# Tuning a minibinder against adenosylcobinamide kinase

The target is adenosylcobinamide kinase from Bacillota: MILIIGGFAQGKLHYVKQSYVRCEDGRKVAVLDGTLELPAETGALQVIVNHLHHSIREQLRQGTAPEAMIEHFCKEHPDCILICDEIGNGIVPMEAEERIYRERTGRILEQLAAQADEVVRVVCGIGQKIK

The starting design is a 94-residue minibinder: SEEEKEKKELAKKLKEAKKELRKLAEKFLKENKDNKKFLVFDFQEFLTEKVKKKFPNVKSSSSASLFGSFGDGSYTIVIIFKINGQKMELSFSN

The predicted pose of the binder on its target:
């Protein structure tokens, strides 16, 4: 899989469009925005997950395990592109839910980066390949 | 209960928004029918901005799938919004 990270509003999706999605007429494509729920009948060959961190937050709120769902998703879609904000720079929040969200997201990104074929950090629309 | 009233109000607003979004979506697709660089991303992004304007304080997610070839053949596009737990599905084909 390919992992695209960067701060809020750094142009990650635009970078993906220019770098990875310029290709094949007739390919089946699915874009998931803030969710890992892919409609079963899509038959999509290329899956792109935008705002993965929103999916993580929602699963934590529901009391489900985002790590297991993401691992399963990546096994089913080994060519997927995952787009996620880097969370947790700066001051640690006082709310326990926010601290859990930031810590869990950071750990998930470390695990995904270890598994990824490529990791790109996007800053101001410019991609820096770090793996 | 207050929670049930809020769910019914959201469902009514979603039904009305779906009609408006369908018109905007059909216009967007018509305007892009000859766009050989069409990406389902751009369509999803366009509709997502409209959803966020109508429901600014409500959590939402979406999926958008393209089957076939938009510019040169038959296609099907399915977009699903999930807005505060309620689904709104729009499907387009030629």
């Amino acid at each position: 899989m390919i992992l695209i990270i960067g701060g809020f509003a750094q142009g990650k999706l635009h970078y993906v469009k220019q770098s990875y999605v310029r290709c094949e007429d007739g390919r089946k494509v699915a874009v998931l925005d803030g969710t890992l729920e892919l409609p079963a009948e899509t038959g999509a060959l290329q899956v792109i997950v935008n705002h993965l961190h929103h999916s993580i937050r929602e699963q934590l709120r529901q009391g489900t395990a985002p790590e297991a769902m993401i691992e399963h998703f990546c096994k089913e879609h080994p060519d997927c592109i995952l787009i996620c904000d880097e969370i947790g720079n700066g001051i640690v929040p006082m709310e326990a839910e926010e601290r859990i969200y930031r810590e869990r997201t950071g750990r998930i990104l470390e695990q995904l980066a270890a598994q990824a074929d490529e990791v790109v950090r996007v800053v101001c629309g410019i991609g820096q390949k770090i793996k | 209960s207050e929670e049930e009233k809020e769910k019914k109000e959201l469902a009514k607003k979603l039904k009305e928004a779906k009609k408006e979004l369908r018109k905007l979506a059909e216009k967007f697709l018509k305007e892009n029918k000859d766009n050989k660089k069409f990406l389902v991303f751009d369509f999803q992004e366009f509709l997502t901005e409209k959803v966020k304007k109508k429901f600014p304080n409500v959590k939402s997610s979406s999926s958008a799938s393209l089957f076939g070839s938009f510019g040169d053949g038959s296609y099907t596009i399915v977009i699903i919004f999930k807005i505060n737990g309620q689904k709104m599905e729009l499907s387009f084909s030629n």

The site on the target combines a hydrophobic patch (Leu13, Val21, Val31 and Ile48), the neighbouring Lys17, and an exposed strand edge from Val29 to Asp33. The binder's second helix covers the patch, while its first strand pairs with that edge through backbone hydrogen bonds.

All structures and outcomes here are computed predictions, not measurements. Each trial mutates the incumbent, meaning the best binder so far.

## 1. Positions 39 and 45

Should phenylalanine in place of Leu39, with tyrosine in place of Glu45, go into affinity maturation? No; the pair is predicted to undermine binding severely. Both original helix residues meet the target's Lys17, the leucine by packing and the glutamate through a salt bridge. The variant cannot be placed reliably on the target, and neither mutation can be blamed alone.

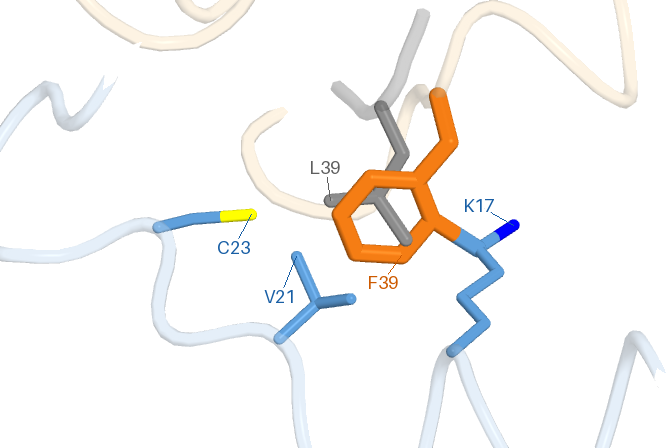
Phenylalanine (orange) in place of Leu39 (gray), with the target's Lys17, Val21 and Cys23 (blue). Dashes in these pictures mark polar contacts in a single prediction; the description keeps to bonds found in a majority of the models.

## 2. Position 63

Is tyrosine in place of Ser63 worth synthesizing for tighter binding? No, it is expected to bind far worse. This strand serine only grazes the target's Val31, Leu32, Glu37 and Pro39, whereas tyrosine rests against Val31. That looks like a gain, so the contacts leave the drop unexplained.

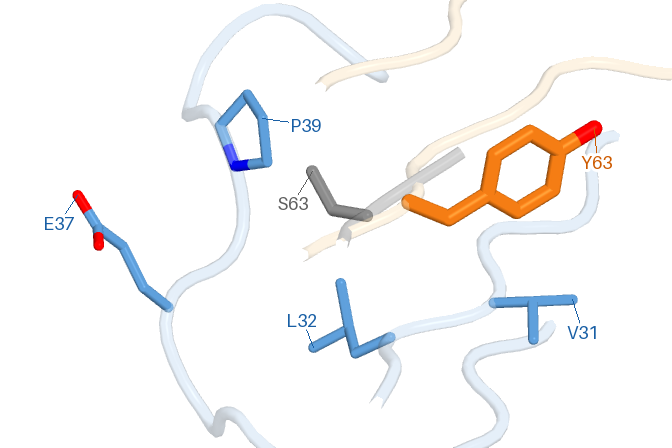
Tyrosine in place of Ser63, with the target's Val31, Leu32, Glu37 and Pro39.

## 3. Position 66

What happens to binding with phenylalanine in place of Leu66? It is predicted to fall sharply. The leucine's backbone hydrogen-bonds to that of the target's Val29, but the variant finds no convincing bound position. Phenylalanine has the same backbone groups, so its rigid ring may be hard to accommodate beside the paired strands.

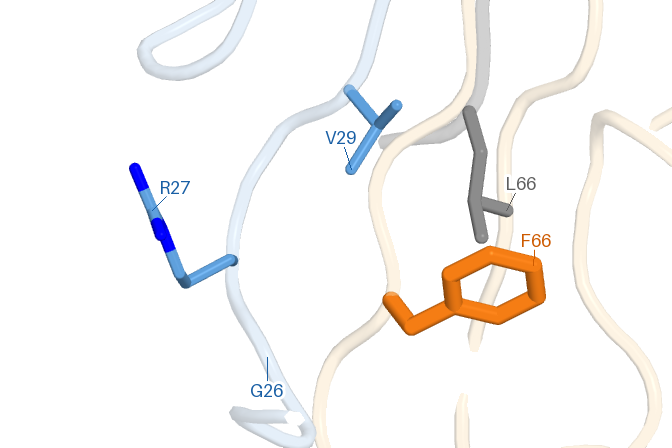
Phenylalanine in place of Leu66, overlaid on the earlier pose, with the target's Gly26, Arg27 and Val29.

## 4. Positions 45 and 65

Would you expect alanine in place of Glu45, with aspartate in place of Ser65, to destabilise the complex? Yes, the modelled complex is much less stable, and its arrangement is uncertain. Alanine cannot keep the salt bridge to the target's Lys17. Aspartate puts a charge where serine brushes the target's Val29, Ala30 and Thr42, none of which can balance it. Either change could be responsible.

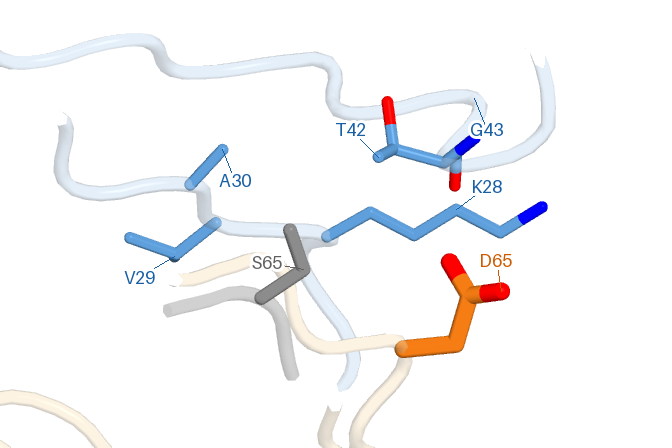
Aspartate in place of Ser65, overlaid on the earlier pose, with the target's Val29, Ala30 and Thr42.

## 5. Positions 41 and 66

Does isoleucine in place of Phe41, with valine in place of Leu66, damage the interface? Yes, predicted binding suffers badly. The binder's Phe41 spans the target's Leu13, Lys17, Val21, Val31 and Ile48, and isoleucine no longer reaches Val21 or Ile48. Valine at 66 loses the backbone bond to the target's Val29. Both losses may matter, and new packing between the binder's Glu45 and the target's Leu13 does not make up for them.

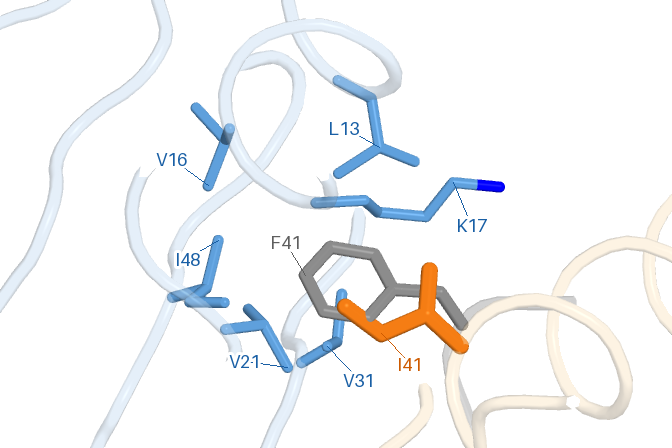
Isoleucine in place of Phe41, with the target's Leu13, Lys17, Val21, Val31 and Ile48.

## 6. Position 67

True or false: serine in place of Phe67 would outperform the incumbent. True, it is predicted to bind better, and it becomes the new incumbent. Phenylalanine on this strand lies against the target's Lys28 and Thr42, while serine keeps only Lys28. The contacts do not reveal why the smaller, polar residue helps.

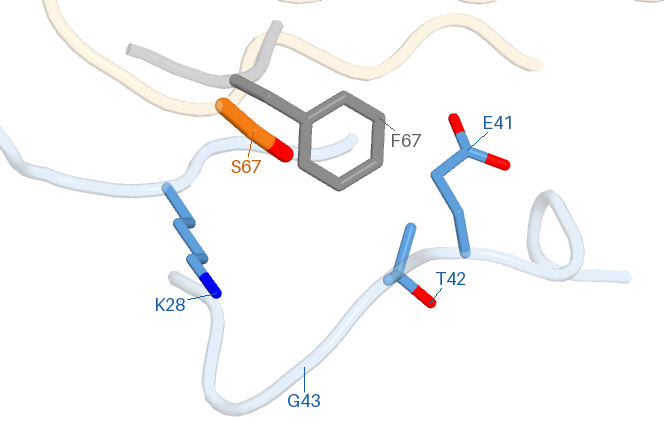
Serine in place of Phe67, with the target's Lys28, Glu41, Thr42 and Gly43.

## 7. Position 37

Should glutamate in place of Lys37 go into affinity maturation? It is optional; computed binding is about the same. Neither side chain makes a lasting contact with the target from this helix position, which may be why reversing the charge matters little here. The incumbent keeps its lysine.

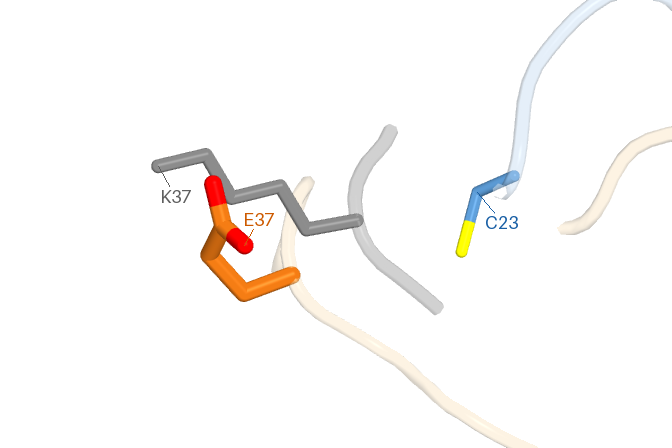
Glutamate in place of Lys37, with the target's Cys23.

## 8. Position 38

Is tyrosine in place of Phe38 worth synthesizing for tighter binding? Yes, it is expected to bind better. Phenylalanine just skims the target's Cys23, whereas tyrosine settles against the target's Lys17 and Val21. A ring with a polar tip plausibly suits this border between hydrophobic and charged surface.

Elsewhere, the binder's Lys37, Val40 and Lys59 gain packing with the target's Val21, Val29 and Arg61, respectively, while the binder's Glu45 loses its salt bridge. Tyr38 joins Ser67 in the incumbent.

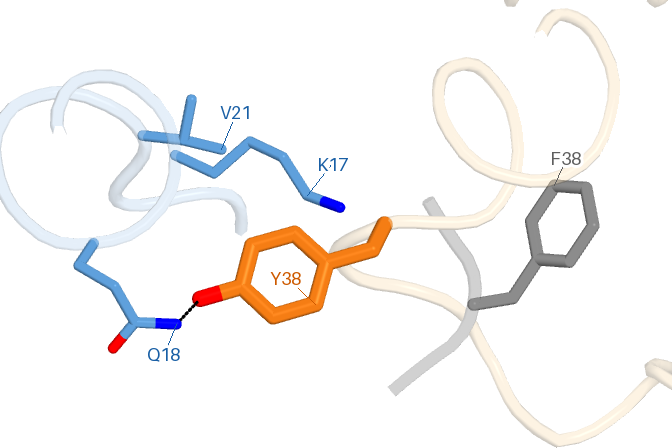
Tyrosine in place of Phe38, with the old binder overlaid on the new pose beside the target's Lys17, Gln18 and Val21.

## 9. Positions 37 and 67

What happens to binding with glutamate in place of Lys37 and phenylalanine in place of Ser67? It is predicted to go up, and both mutations are carried forward. Position 37 moves from the target's Val21 to its Cys23. Position 67 trades packing against the target's Lys28 for a backbone hydrogen bond with its Val29.

The strand pairing has slipped by one residue: binder positions 63, 65 and 67 now face the target's Asp33, Val31 and Val29, originally the partners of 62, 64 and 66. Earlier, Glu37 makes no difference and serine beats phenylalanine at 67, so the gain probably depends on context, perhaps including Tyr38.

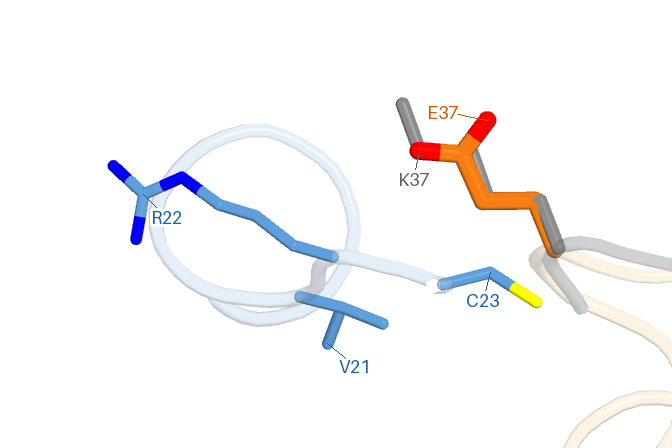
Glutamate in place of Lys37, with the target's Val21, Arg22 and Cys23.

## 10. Position 41

Would you expect tyrosine in place of Phe41 to destabilise the complex? Yes, the prediction is a large loss of stability, with no dependable binding geometry. The incumbent's ring nestles among the target's Leu13, Lys17, Val21, Val29, Val31 and Ile48. An added hydroxyl probably lacks either room or a hydrogen-bond partner in these mostly nonpolar surroundings.

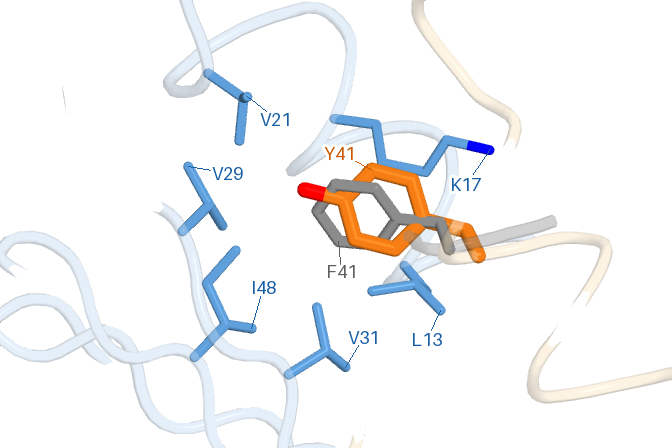
Tyrosine in place of Phe41, with the target's Leu13, Lys17, Val21, Val29, Val31 and Ile48.

## 11. Positions 41 and 64

Does valine in place of Phe41, with phenylalanine in place of Ala64, damage the interface? Yes, computed binding suffers greatly, and the binder's placement becomes unclear. Valine is probably too short to cover the hydrophobic patch, while phenylalanine adds bulk where alanine meets the target's Pro39. This trial cannot separate the two effects.

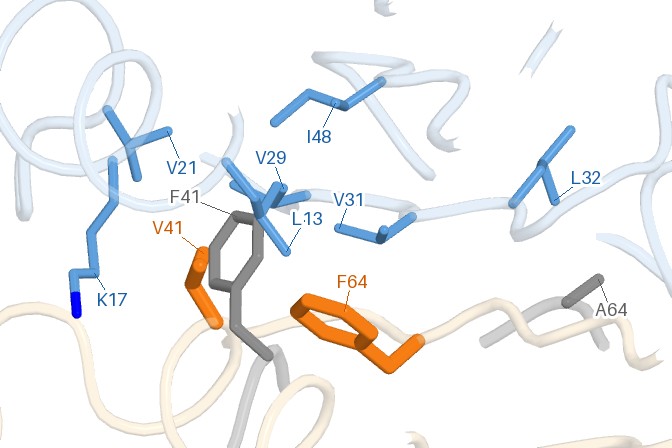
Valine in place of Phe41 and phenylalanine in place of Ala64, with the target's Leu13, Val21, Val31, Leu32 and Ile48.

## 12. Position 59

True or false: leucine in place of Lys59 would outperform the incumbent. False, it is predicted to bind far worse. This loop lysine makes only glancing contact with the target's Glu58 and Arg61, and leucine makes none that persists.

Yet the binder shifts, and its strand returns to the starting pairing. Its Val40 leaves the target's Val31, and its Ser62 stops packing against the target's Gly34 and Thr35. A peripheral residue may therefore influence how the strands line up.

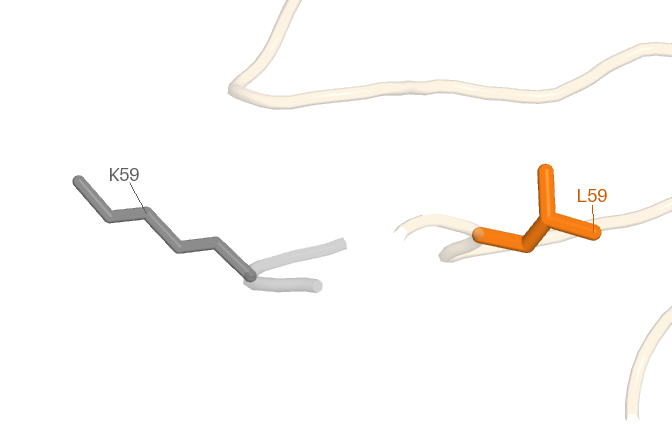
Leucine in place of Lys59, with the old binder overlaid on the new pose and no target residue near enough to draw.

## 13. Position 40

Should arginine in place of Val40 go into affinity maturation? No; modelled binding is much weaker, and no trustworthy docking emerges. The helix valine sits against the target's Val29 and Val31. A long, charged side chain is probably a poor match for those nonpolar neighbours.

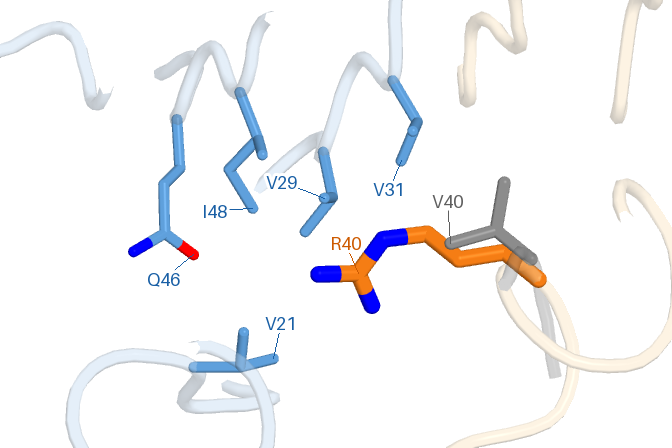
Arginine in place of Val40, overlaid on the earlier pose, with the target's Val21, Val29, Val31 and Ile48.

## 14. Position 64

Is phenylalanine in place of Ala64, on its own, worth synthesizing? No, it is expected to bind far worse. Alanine tucks against the target's Pro39, but the ring only brushes the target's Val31 and Leu32. The binder also loses Val40's packing and Gln44's hydrogen bond with the target's Val31, plus Ser62's contact with the target's Gly34. Bulk here seems to disturb both helix and strand, even with the binder's Phe41 intact.

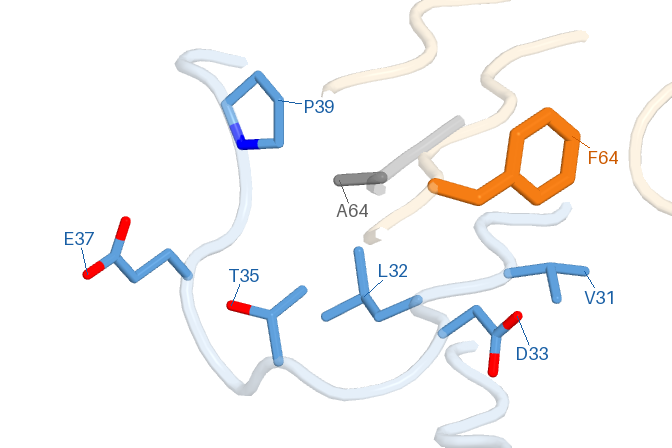
Phenylalanine in place of Ala64, with the target's Val31, Leu32 and Pro39.

## 15. Position 63

What happens to binding with glutamine in place of Ser63? It is predicted to drop steeply. Serine pairs its backbone with the target's Asp33, whereas glutamine holds no stable contact. Farther along, the binder's Ser69 loses its backbone bond to the target's Gly26, suggesting that the disturbance runs along the strand.

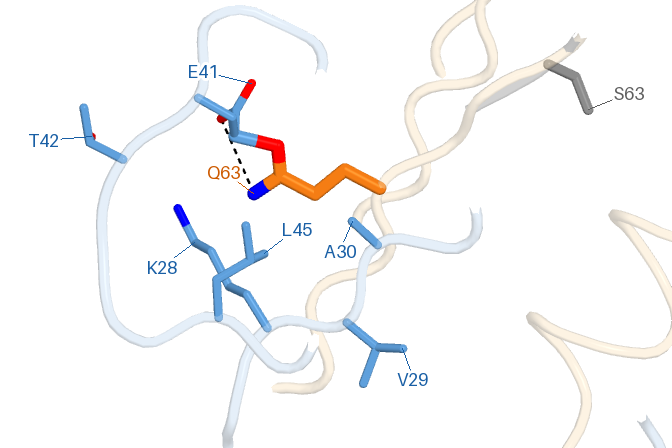
Glutamine in place of Ser63, with the old binder overlaid on the new pose beside the target's Lys28, Val29 and Ala30.

## 16. Position 82

Would you expect glutamate in place of Lys82 to destabilise the complex? Yes, the modelled complex is far less stable. This lysine on the second strand forms a salt bridge with the target's Glu37. Glutamate loses it and ends up near the target's Glu58, where like charges probably repel.

The binder's Val40 and Phe41 also lose packing, and its Asp42 loses a salt bridge to the target's Lys17. New contacts from the binder's Tyr38 and Phe70 to the target's Gln18 and Cys23 do not compensate.

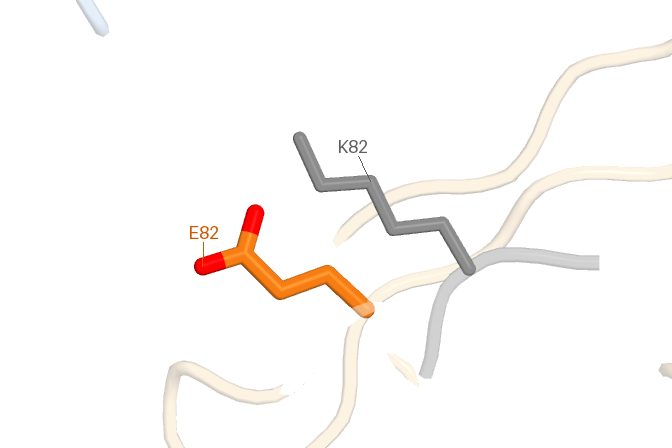
Glutamate in place of Lys82, with the old binder overlaid on the new pose and no target residue near enough to draw.

## 17. Position 63

Does histidine in place of Ser63 damage the interface? No, predicted binding roughly holds. Histidine keeps the backbone bond to the target's Asp33 and also leans against that residue, perhaps offsetting the lost hydrogen bond between the binder's Gln44 and the target's Val31. Size alone evidently does not decide what fits at 63. With no clear gain, serine stays.

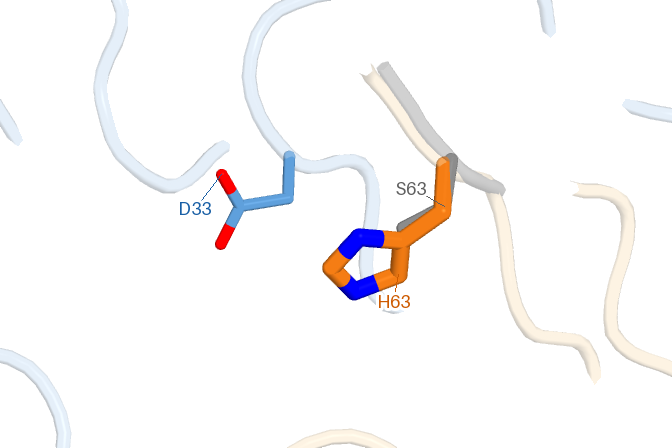
Histidine in place of Ser63, with the target's Asp33.

## 18. Position 87

True or false: serine in place of Lys87 would outperform the incumbent. False, its computed binding is far poorer. From the third strand, lysine forms another salt bridge with the target's Glu37, and the short, neutral serine loses touch. The binder's Phe67 gains packing against the target's Val29, but its Val40, Ser62 and Ser69 all lose contacts. The bridge may help steady the wider interface.

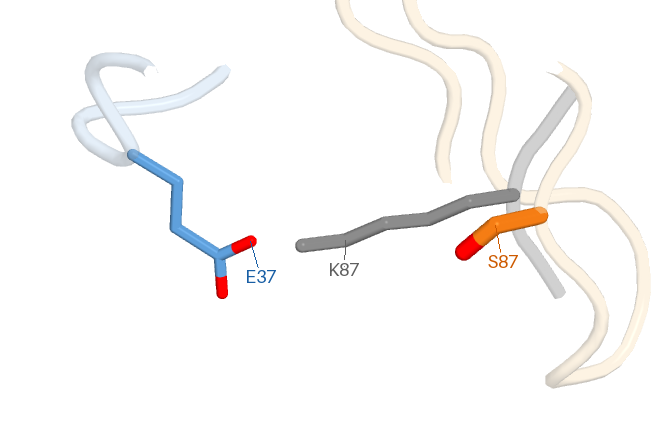
Serine in place of Lys87, with the target's Glu37.

## What this target wants from a binder

The best design is the one from trial 9: SEEEKEKKELAKKLKEAKKELRKLAEKFLKENKDNKEYLVFDFQEFLTEKVKKKFPNVKSSSSASLFGSFGDGSYTIVIIFKINGQKMELSFSN

It is predicted to bind far better than the starting design, with a confidently modelled interface. Because position 67 returns to phenylalanine, the only net mutations are glutamate in place of Lys37 and tyrosine in place of Phe38.

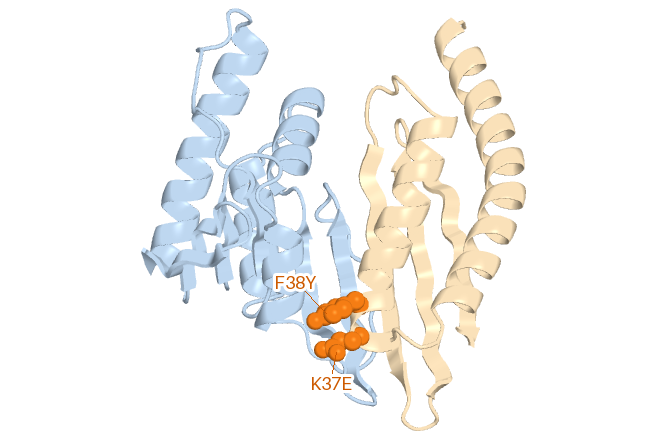
The final complex, with the target pale blue, the binder pale orange and its changed side chains, Glu37 and Tyr38, as orange spheres.

On the binder's helix, the predictions favor nonpolar Phe41 and Val40 over the hydrophobic patch, with polar groups around them. Tyr38 both packs against the target's Lys17 and hydrogen-bonds to its backbone, while the binder's Asp42 pairs with that lysine's charge. The binder's Gln44 bonds to the backbone of the target's Val31. Its Glu37 meets the target's Cys23, though it shows no benefit alone.

On the binder's first strand, they favor backbone pairing through Ser63, Ser65, Phe67 and Ser69, with a small Ala64 and an aliphatic Leu66 against the target's Pro39. Histidine is tolerated at 63, and the preference at 67 depends on context. Beyond that strand, they favor positive charges at 82 and 87 facing the target's Glu37, and keeping the binder's loop Lys59.

The predictions argue against a hydroxyl at binder position 41, arginine at 40, phenylalanine at 64 or 66, and tyrosine or glutamine at 63. Smaller side chains at 41 also look risky, although they appear only alongside other mutations.